User: The binder covers a largely helical face of its target, a bacterial CBS domain-containing protein.

The target sequence is MTISAICKRDVVATRRTESVIDAARLMRKHHVGSLVIVEDSAQGGMVPVGIITDRDITVSVTALGLDPAAITVNEIMADSVVCIHENAGIAETVALMRTKGVRRLPVVNDSGALTGVIAADDLLSLLADELTGLADSAERERRHEQETRRSGV

The starting minibinder is HHHHHRGRGRNRTRREVRKEHKELIKKLKKKAKKLREKSKNGDEKAYKKFEDVLRLIEAFQKLFPAMKDEKDRNRFVDFMDSVYDLFFEDD

Predicted starting complex, target first:
Amino acid sequence: MTISAICKRDVVATRRTESVIDAARLMRKHHVGSLVIVEDSAQGGMVPVGIITDRDITVSVTALGLDPAAITVNEIMADSVVCIHENAGIAETVALMRTKGVRRLPVVNDSGALTGVIAADDLLSLLADELTGLADSAERERRHEQETRRSGV
Amino acid sequence: HHHHHRGRGRNRTRREVRKEHKELIKKLKKKAKKLREKSKNGDEKAYKKFEDVLRLIEAFQKLFPAMKDEKDRNRFVDFMDSVYDLFFEDD
Repeated sequence: MTISAICKRDVVATRRTESVIDAARLMRKHHVGSLVIVEDSAQGGMVPVGIITDRDITVSVTALGLDPAAITVNEIMADSVVCIHENAGIAETVALMRTKGVRRLPVVNDSGALTGVIAADDLLSLLADELTGLADSAERERRHEQETRRSGV
Repeated sequence: HHHHHRGRGRNRTRREVRKEHKELIKKLKKKAKKLREKSKNGDEKAYKKFEDVLRLIEAFQKLFPAMKDEKDRNRFVDFMDSVYDLFFEDD
């Protein structure tokens, strides 16, 4: 199973030059807690360069008493972005989120272009569903094998 | 500062991997108890997370012994640890 089947395709994006208040307004308008920060590439696609979250704004702007109209996304975004390839599996994605300490990943294709976003919150219920299905299938296979042995063939 | 690779990574013994599996299940059950207490106090998000954790615990317990070889068991326990860290070790 790959994350391309489960990631959010309707990605709300922003740019480095956007003010923090306009980024927050965009989050509110679209009912999202994060925006992917993008730049145009020479190949004509949009490339993720970061993520900004409502928590980032709270911690880095509001808690410091800074004016969100005077601060840009570029001024509070992390130095680098961690992305996941659209063909990656759920297990690889969970591991990457853990090792990098992030709860959201831009999803990219082979050219590095943005194709979606995946968040940890979206993964828990889906992971429970998928693992339950696998466990049920393993149980059915074991039961079939046991029945075959009892038949004596 | 040099750590040898015992305790984590690919050189774990079969017994160590099974011990880690049991410990992770125990930790998840503790989190489930806490989530159940929160849900009794009217926290609906805690109730949904509680249900998801119970399903994860059951699935982990069924899948671990169903793994075909020790390499798969090692990777599965590392995956379980990543799930615990990502969803439950936070503040």

What lies on that face?

Expert: Hydrophobic target residues such as Val94, Leu124, Leu127 and Leu131, bordered by charged ones such as Arg98 and Asp129. The binder's second and third helices lie across them. All structures are computed, and every effect comes from a model's rating of the interface, not a measurement.

User: The first trial is p.Leu63Ile + p.Asp81Asn. Binder Leu63 touches target Leu131, Leu134 and Ala135; Asp81 pairs with target Arg98. Is predicted binding stronger or weaker?

Expert: Neither, about on par, so the start remains the working design. Ile63 keeps those contacts. Asn81 loses the salt bridge, which seems dispensable.

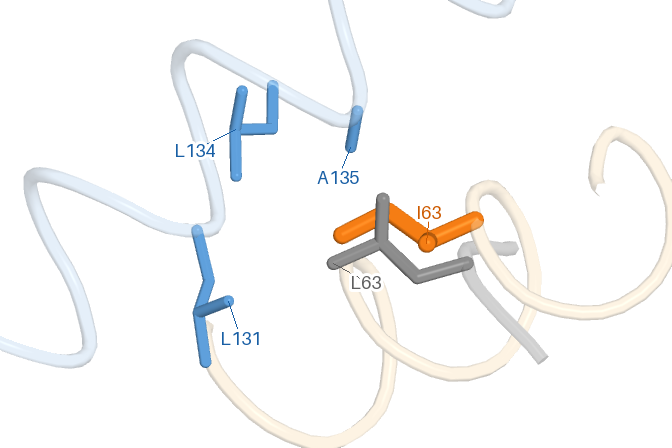
The p.Leu63Ile edit beside target Leu131, Leu134 and Ala135, with the old side chain gray, the new orange and target residues blue. The close-ups each come from a single predicted structure, whose polar contacts are dashed; the discussion ignores those that don't recur across predictions.

User: Next is p.Leu56Ile + p.Ala59Val + p.Lys62Arg + p.Leu63Ile. The old residues line the target helix from Leu127 to Glu139. True or false: predicted binding stays about equal?

Expert: False; it is far worse, with no reliable binding mode. Ile63 was tolerated before, so perhaps the additional beta-branched residues at 56 and 59 strain the helix.

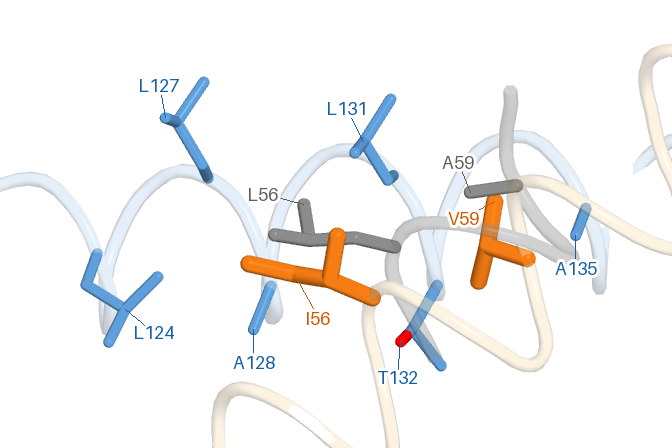
The p.Leu56Ile and p.Ala59Val edits near target Leu127, Ala128 and Leu131.

User: What happens to predicted affinity with p.Asp52Tyr + p.Ser82Leu + p.Phe87Leu? Asp52 hydrogen-bonds to target Ser125, Ser82 grazes target Val94, and Phe87 contacts target Ala120, Leu123 and Leu124.

Expert: It falls. Leu82 meets Val94 and Arg98, while Leu87 retains only Leu124. Tyr52 bonds to target Asp121 instead, and its bulk may explain why binder Lys48 and Lys49 lose their contacts.

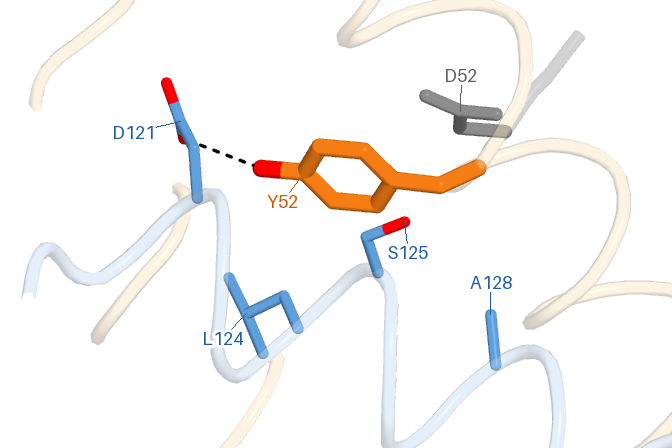
The p.Asp52Tyr edit near target Asp121, Leu124 and Ser125.

User: Is p.Leu63Gly + p.Ser82His predicted to bind more strongly or weakly? Leu63 rests against target Leu131 and Leu134; Ser82 skims target Val94 and Arg98.

Expert: More weakly, and its placement is uncertain. Glycine removes hydrophobic surface and may loosen the helix, though His82 could contribute.

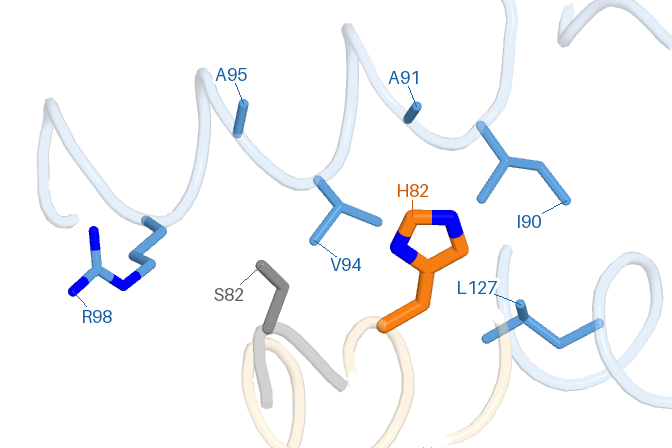
The p.Ser82His edit near target Ala91, Val94 and Arg98.

User: In p.Lys49Trp + p.Arg55Trp, the lysine touched target Leu124 and the arginine paired with target Asp129. Is it true that modelled binding is unchanged?

Expert: No, it is far worse, and no dependable arrangement emerges. Two large rings may crowd the interface.

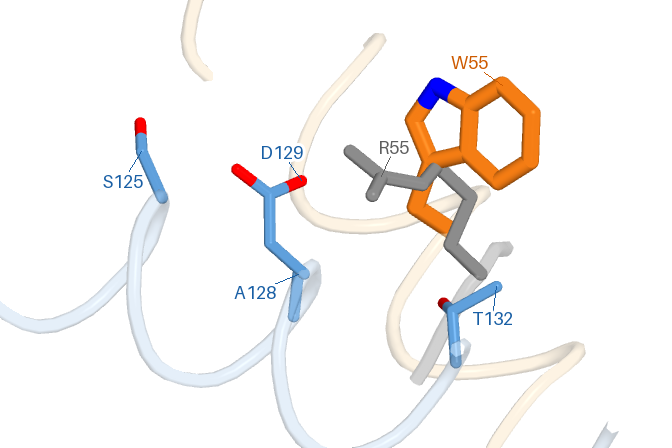
The p.Arg55Trp edit near target Ala128, Asp129 and Thr132.

User: How does predicted affinity respond to p.Lys62Arg + p.Glu89Leu? Lys62 pairs with target Glu139; Glu89 has no lasting partner.

Expert: It rises, making this the working design. Arg62 pairs with target Asp136, while Leu89 makes no consistent contact. Either the new bridge or shedding an acid could help.

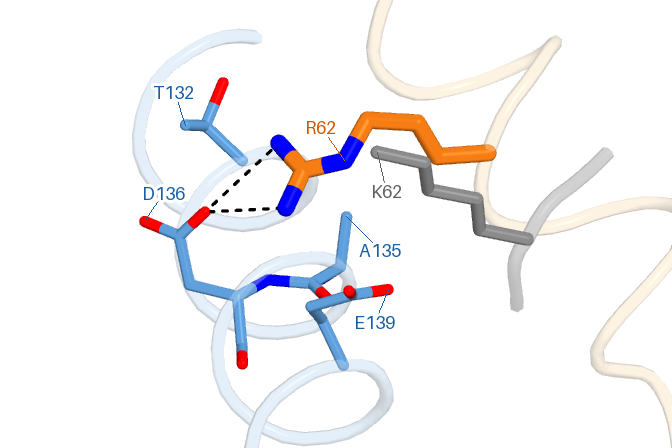
The p.Lys62Arg edit near target Ala135, Asp136 and Glu139.

User: Now p.Lys49Tyr + p.Leu56Met + p.Asp85Ala. Here Lys49 pairs with target Asp121, Leu56 touches target Leu127, and Asp85 pairs with target Arg98. Stronger or weaker in the model?

Expert: Weaker. Tyr49 hydrogen-bonds to Asp121, Met56 shifts to target Leu124 and Leu131, and Ala85 loses contact. Leaving Arg98 without that polar partner may matter.

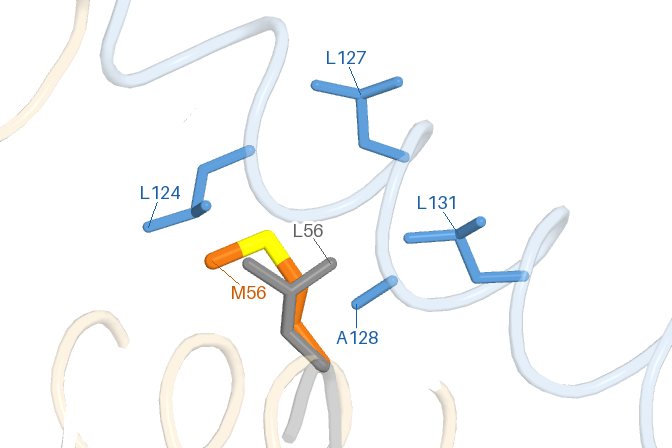
The p.Leu56Met edit near target Leu124, Leu127 and Leu131.

User: Take p.Lys49Ile + p.Ser82Met + p.Asp90Phe. Lys49 bridges to target Asp121, Ser82 touches target Arg98, and Asp90 lacks a stable partner. True or false: predicted binding is about equal?

Expert: False; it is far better, and all three edits join the working design. Ile49 covers target Leu124, Met82 reaches target Ile90, Ala91 and Val94, and Phe90 lies against target Ala120, Asp121 and Leu124. Together they probably bury more hydrophobic surface.

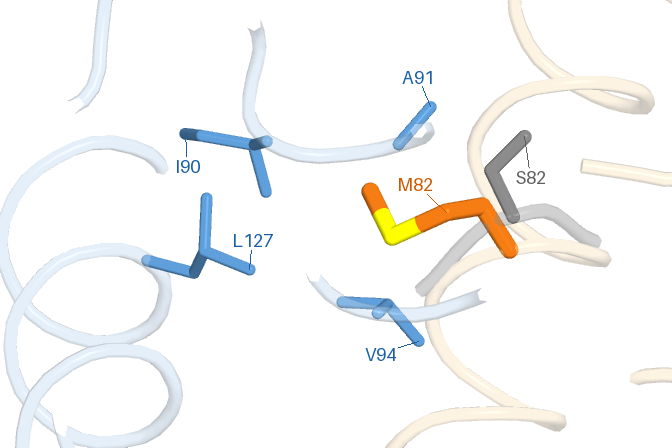
The p.Ser82Met edit near target Ile90, Ala91 and Val94, with the old binder overlaid on the new pose.

User: What does p.Gly7Arg + p.Glu44Lys + p.Arg75Gln + p.Phe87Val do to predicted affinity? Of these, only Phe87 has a steady contact, with target Leu124.

Expert: It rises, and the working design takes all four. Val87 only brushes Leu124 and the others remain unengaged. Binder Phe90 gains target Arg103, but the contacts do not clearly explain the improvement.

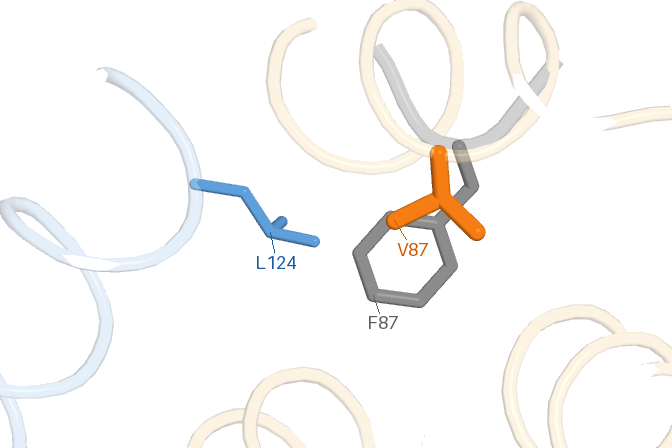
The p.Phe87Val edit beside target Leu124.

User: Consider p.His21Phe + p.Met82Asp + p.Phe88Tyr + p.Phe90Asp. His21 has no regular contact. Met82 covers target Ile90, Ala91 and Val94, Phe88 touches target Arg98, and Phe90 meets target Arg103, Ala120 and Asp121. Is predicted binding stronger or weaker?

Expert: Far weaker. Asp82 bridges to Arg98, but Asp90 hardly reaches Arg103, and Phe21 and Tyr88 hold no contact. The new charge pair apparently cannot replace the lost packing.

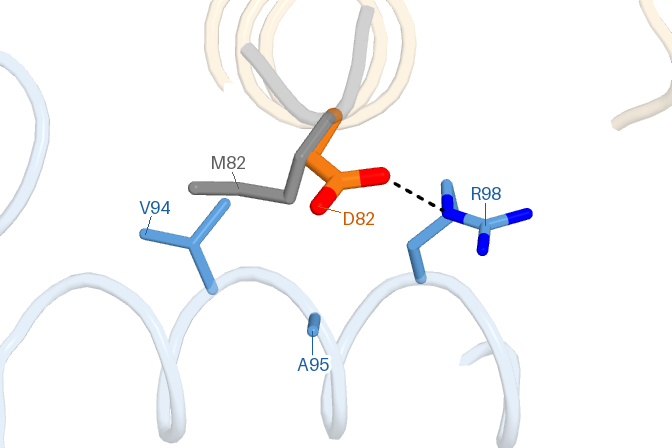
The p.Met82Asp edit near target Val94, Ala95 and Arg98, with the old binder overlaid on the new pose.

User: In p.Val83Ala + p.Phe90Asp, the valine grazed target Leu127 and the ring covered target Arg103, Ala120 and Asp121. Is modelled binding about equal?

Expert: No, worse. Ala83 loses contact, and Asp90 pairs with Arg103 but abandons the other two. Since Val83 contributed little contact, losing the ring is the likelier cause.

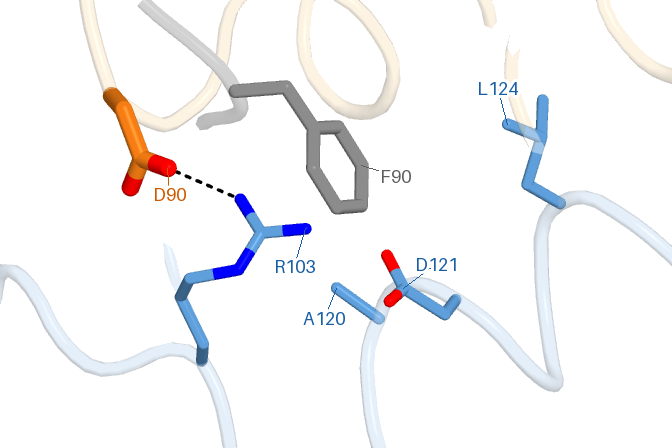
The p.Phe90Asp edit near target Arg103, Ala120 and Asp121.

User: What happens to predicted affinity with p.Ala59Leu + p.Phe88Trp? Ala59 touches target Leu131, and Phe88 target Arg98.

Expert: It holds steady, and the working design stays. Leu59 adds target Thr132, while Trp88 keeps Arg98. Both sites seem to have spare room.

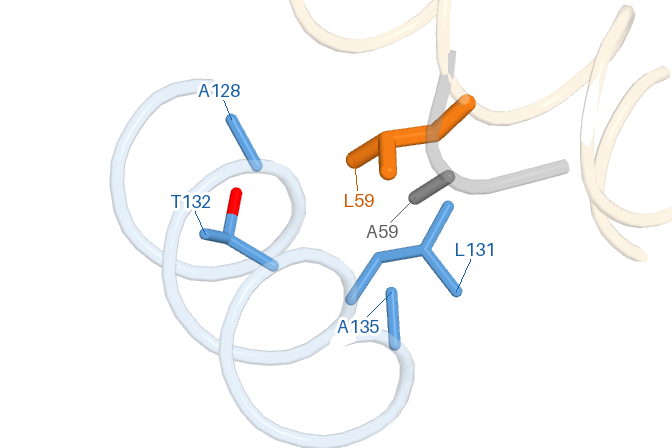
The p.Ala59Leu edit near target Leu131 and Thr132.

User: Next comes p.Asp52Arg + p.Arg55Gln + p.Met82Asn. Asp52 bonds to target Ser125, Arg55 pairs with target Asp129, and Met82 covers target Ile90, Ala91 and Val94. Stronger or weaker, as predicted?

Expert: Weaker. Arg52 keeps Ser125 and takes over the Asp129 bridge, and Gln55 forms hydrogen bonds nearby. Asn82 retains only Ala91, so lost hydrophobic cover is a plausible cause.

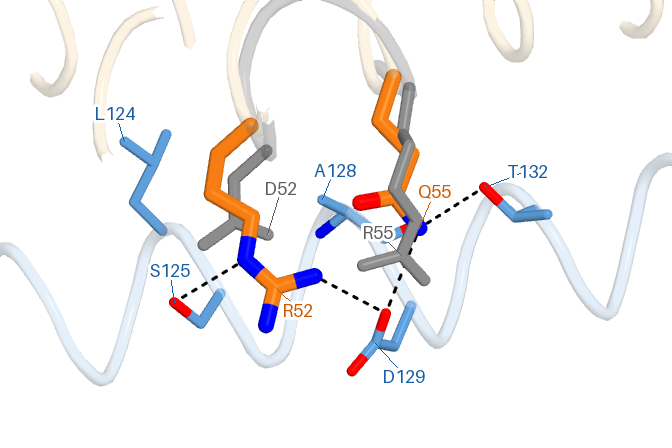
The p.Asp52Arg and p.Arg55Gln edits near target Ser125, Asp129 and Thr132.

User: For p.His3Tyr + p.Arg55Leu + p.Asp85Asn, His3 grazes target Arg98, while Arg55 and Asp85 bridge to target Asp129 and Arg98 respectively. True or false: predicted binding is about equal?

Expert: True, so the working design is unchanged. Tyr3 makes no lasting contact, Leu55 keeps target Ala128, and Asn85 hydrogen-bonds to Arg98. Neither salt bridge appears essential.

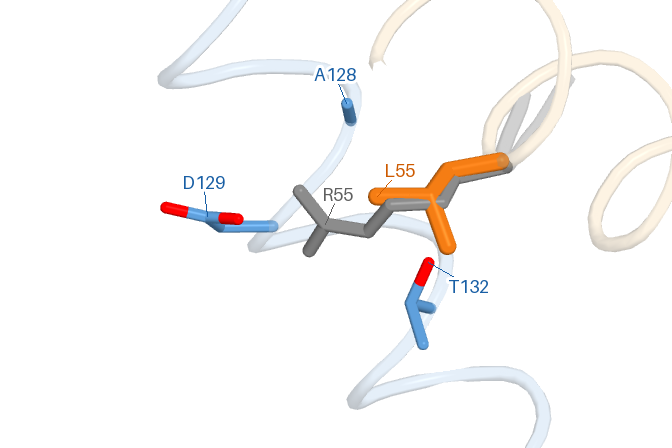
The p.Arg55Leu edit near target Ala128, Asp129 and Thr132.

User: How does predicted affinity change with p.His5Arg + p.Met82Asp + p.Phe88Tyr + p.Phe90Asp? His5 has no steady partner; the others touch target residues including Val94, Arg98 and Ala120, in that order.

Expert: It falls. Asp82 again pairs with Arg98, Tyr88 skims target Arg103, and Arg5 and Asp90 are unengaged. Lost packing again seems responsible.

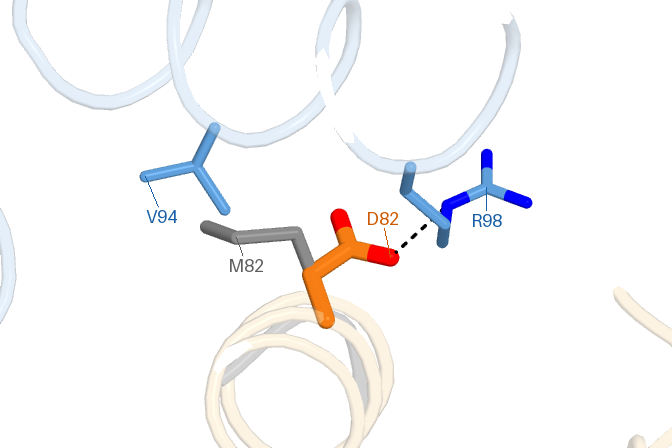
The p.Met82Asp edit near target Val94 and Arg98, with the old binder overlaid on the new pose.

User: Then p.His3Glu + p.Asp85Gln + p.Leu89Val + p.Phe90Asp. His3 brushes target Arg98, Asp85 pairs with it, Leu89 now touches target Met97 and Arg98, and Phe90 covers target Ala120. Is predicted binding stronger or weaker?

Expert: Weaker. Glu3 is unengaged, Gln85 touches Arg98 without bonding, Val89 hardly reaches target Arg103, and Asp90 makes only a backbone hydrogen bond there. The helix end probably loses too much packing.

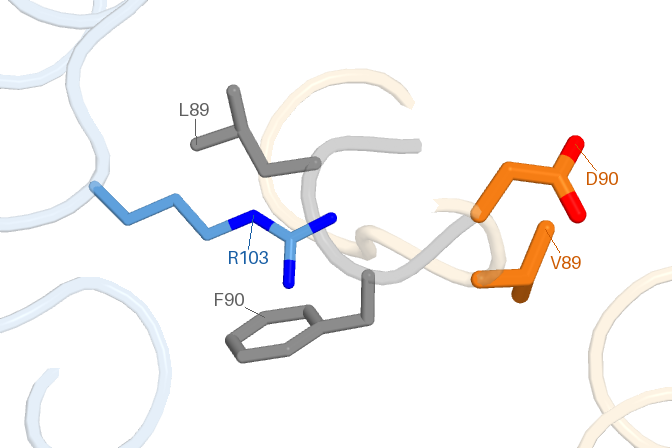
The p.Phe90Asp and p.Leu89Val edits near target Arg103, with the old binder overlaid on the new pose.

User: Take p.Leu56Met + p.Asp85Leu + p.Leu89Ile + p.Phe90Ile. Leu56 spans target Leu124 to Leu131, Asp85 and Leu89 meet target Arg98, and Phe90 covers target Ala120. Is it true that modelled binding stays level?

Expert: No, it is worse. Met56 keeps its partners, Leu85 and Ile89 add target Val94, and binder Ile90 still covers Ala120. The contacts explain little, though position 85 loses its polar link and binder Ile49 leaves Leu124.

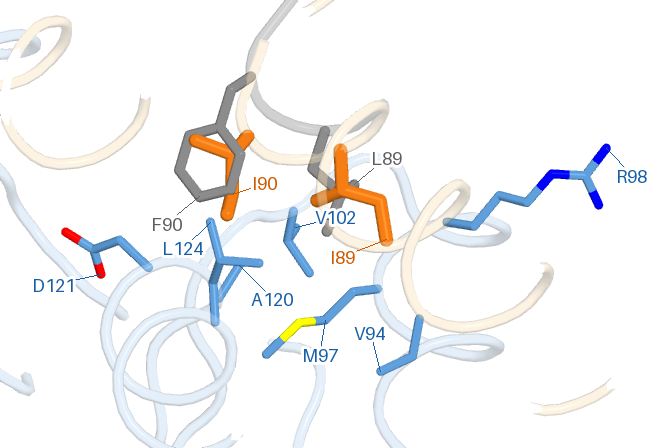
The p.Leu89Ile and p.Phe90Ile edits near target Met97, Arg98 and Ala120.

User: Which design is best overall, and what does this target want?

Expert: The best carries p.Gly7Arg + p.Glu44Lys + p.Lys49Ile + p.Lys62Arg + p.Arg75Gln + p.Ser82Met + p.Phe87Val + p.Glu89Leu + p.Asp90Phe. It is predicted to bind far better than the start, with a confidently modelled interface.

Its sequence is HHHHHRRRGRNRTRREVRKEHKELIKKLKKKAKKLREKSKNGDKKAYKIFEDVLRLIEAFQRLFPAMKDEKDRNQFVDFMDMVYDLVFLFD

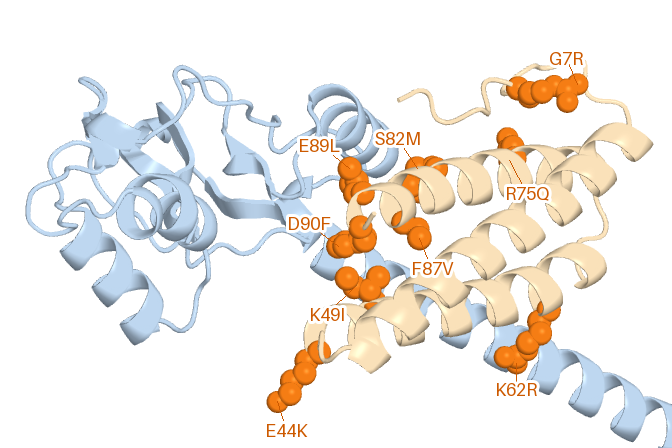
The final complex, with the target pale blue, the binder pale orange and changed side chains as orange spheres.

The predictions favor broad hydrophobic coverage, although grouped edits leave individual credit uncertain. Binder Ile49, Leu56, Phe60, Leu63, Phe79 and Leu86 cover the target helix from Leu124 to Ala135. Met82 supplies a long nonpolar chain at target Ile90, Ala91 and Val94, Leu89 meets target Met97, and Phe90 lays a ring by target Arg103 and Ala120.

Around that core, they favor binder Asp52 at target Ser125, Arg62 at target Asp136, and Asp85 or Asn85 at target Arg98. Positions 55, 59 and 88 tolerate some variation. The predictions argue against short polar residues at 82, aspartate at 90, glycine at 63, paired tryptophans at 49 and 55, and combined beta-branching at 56 and 59.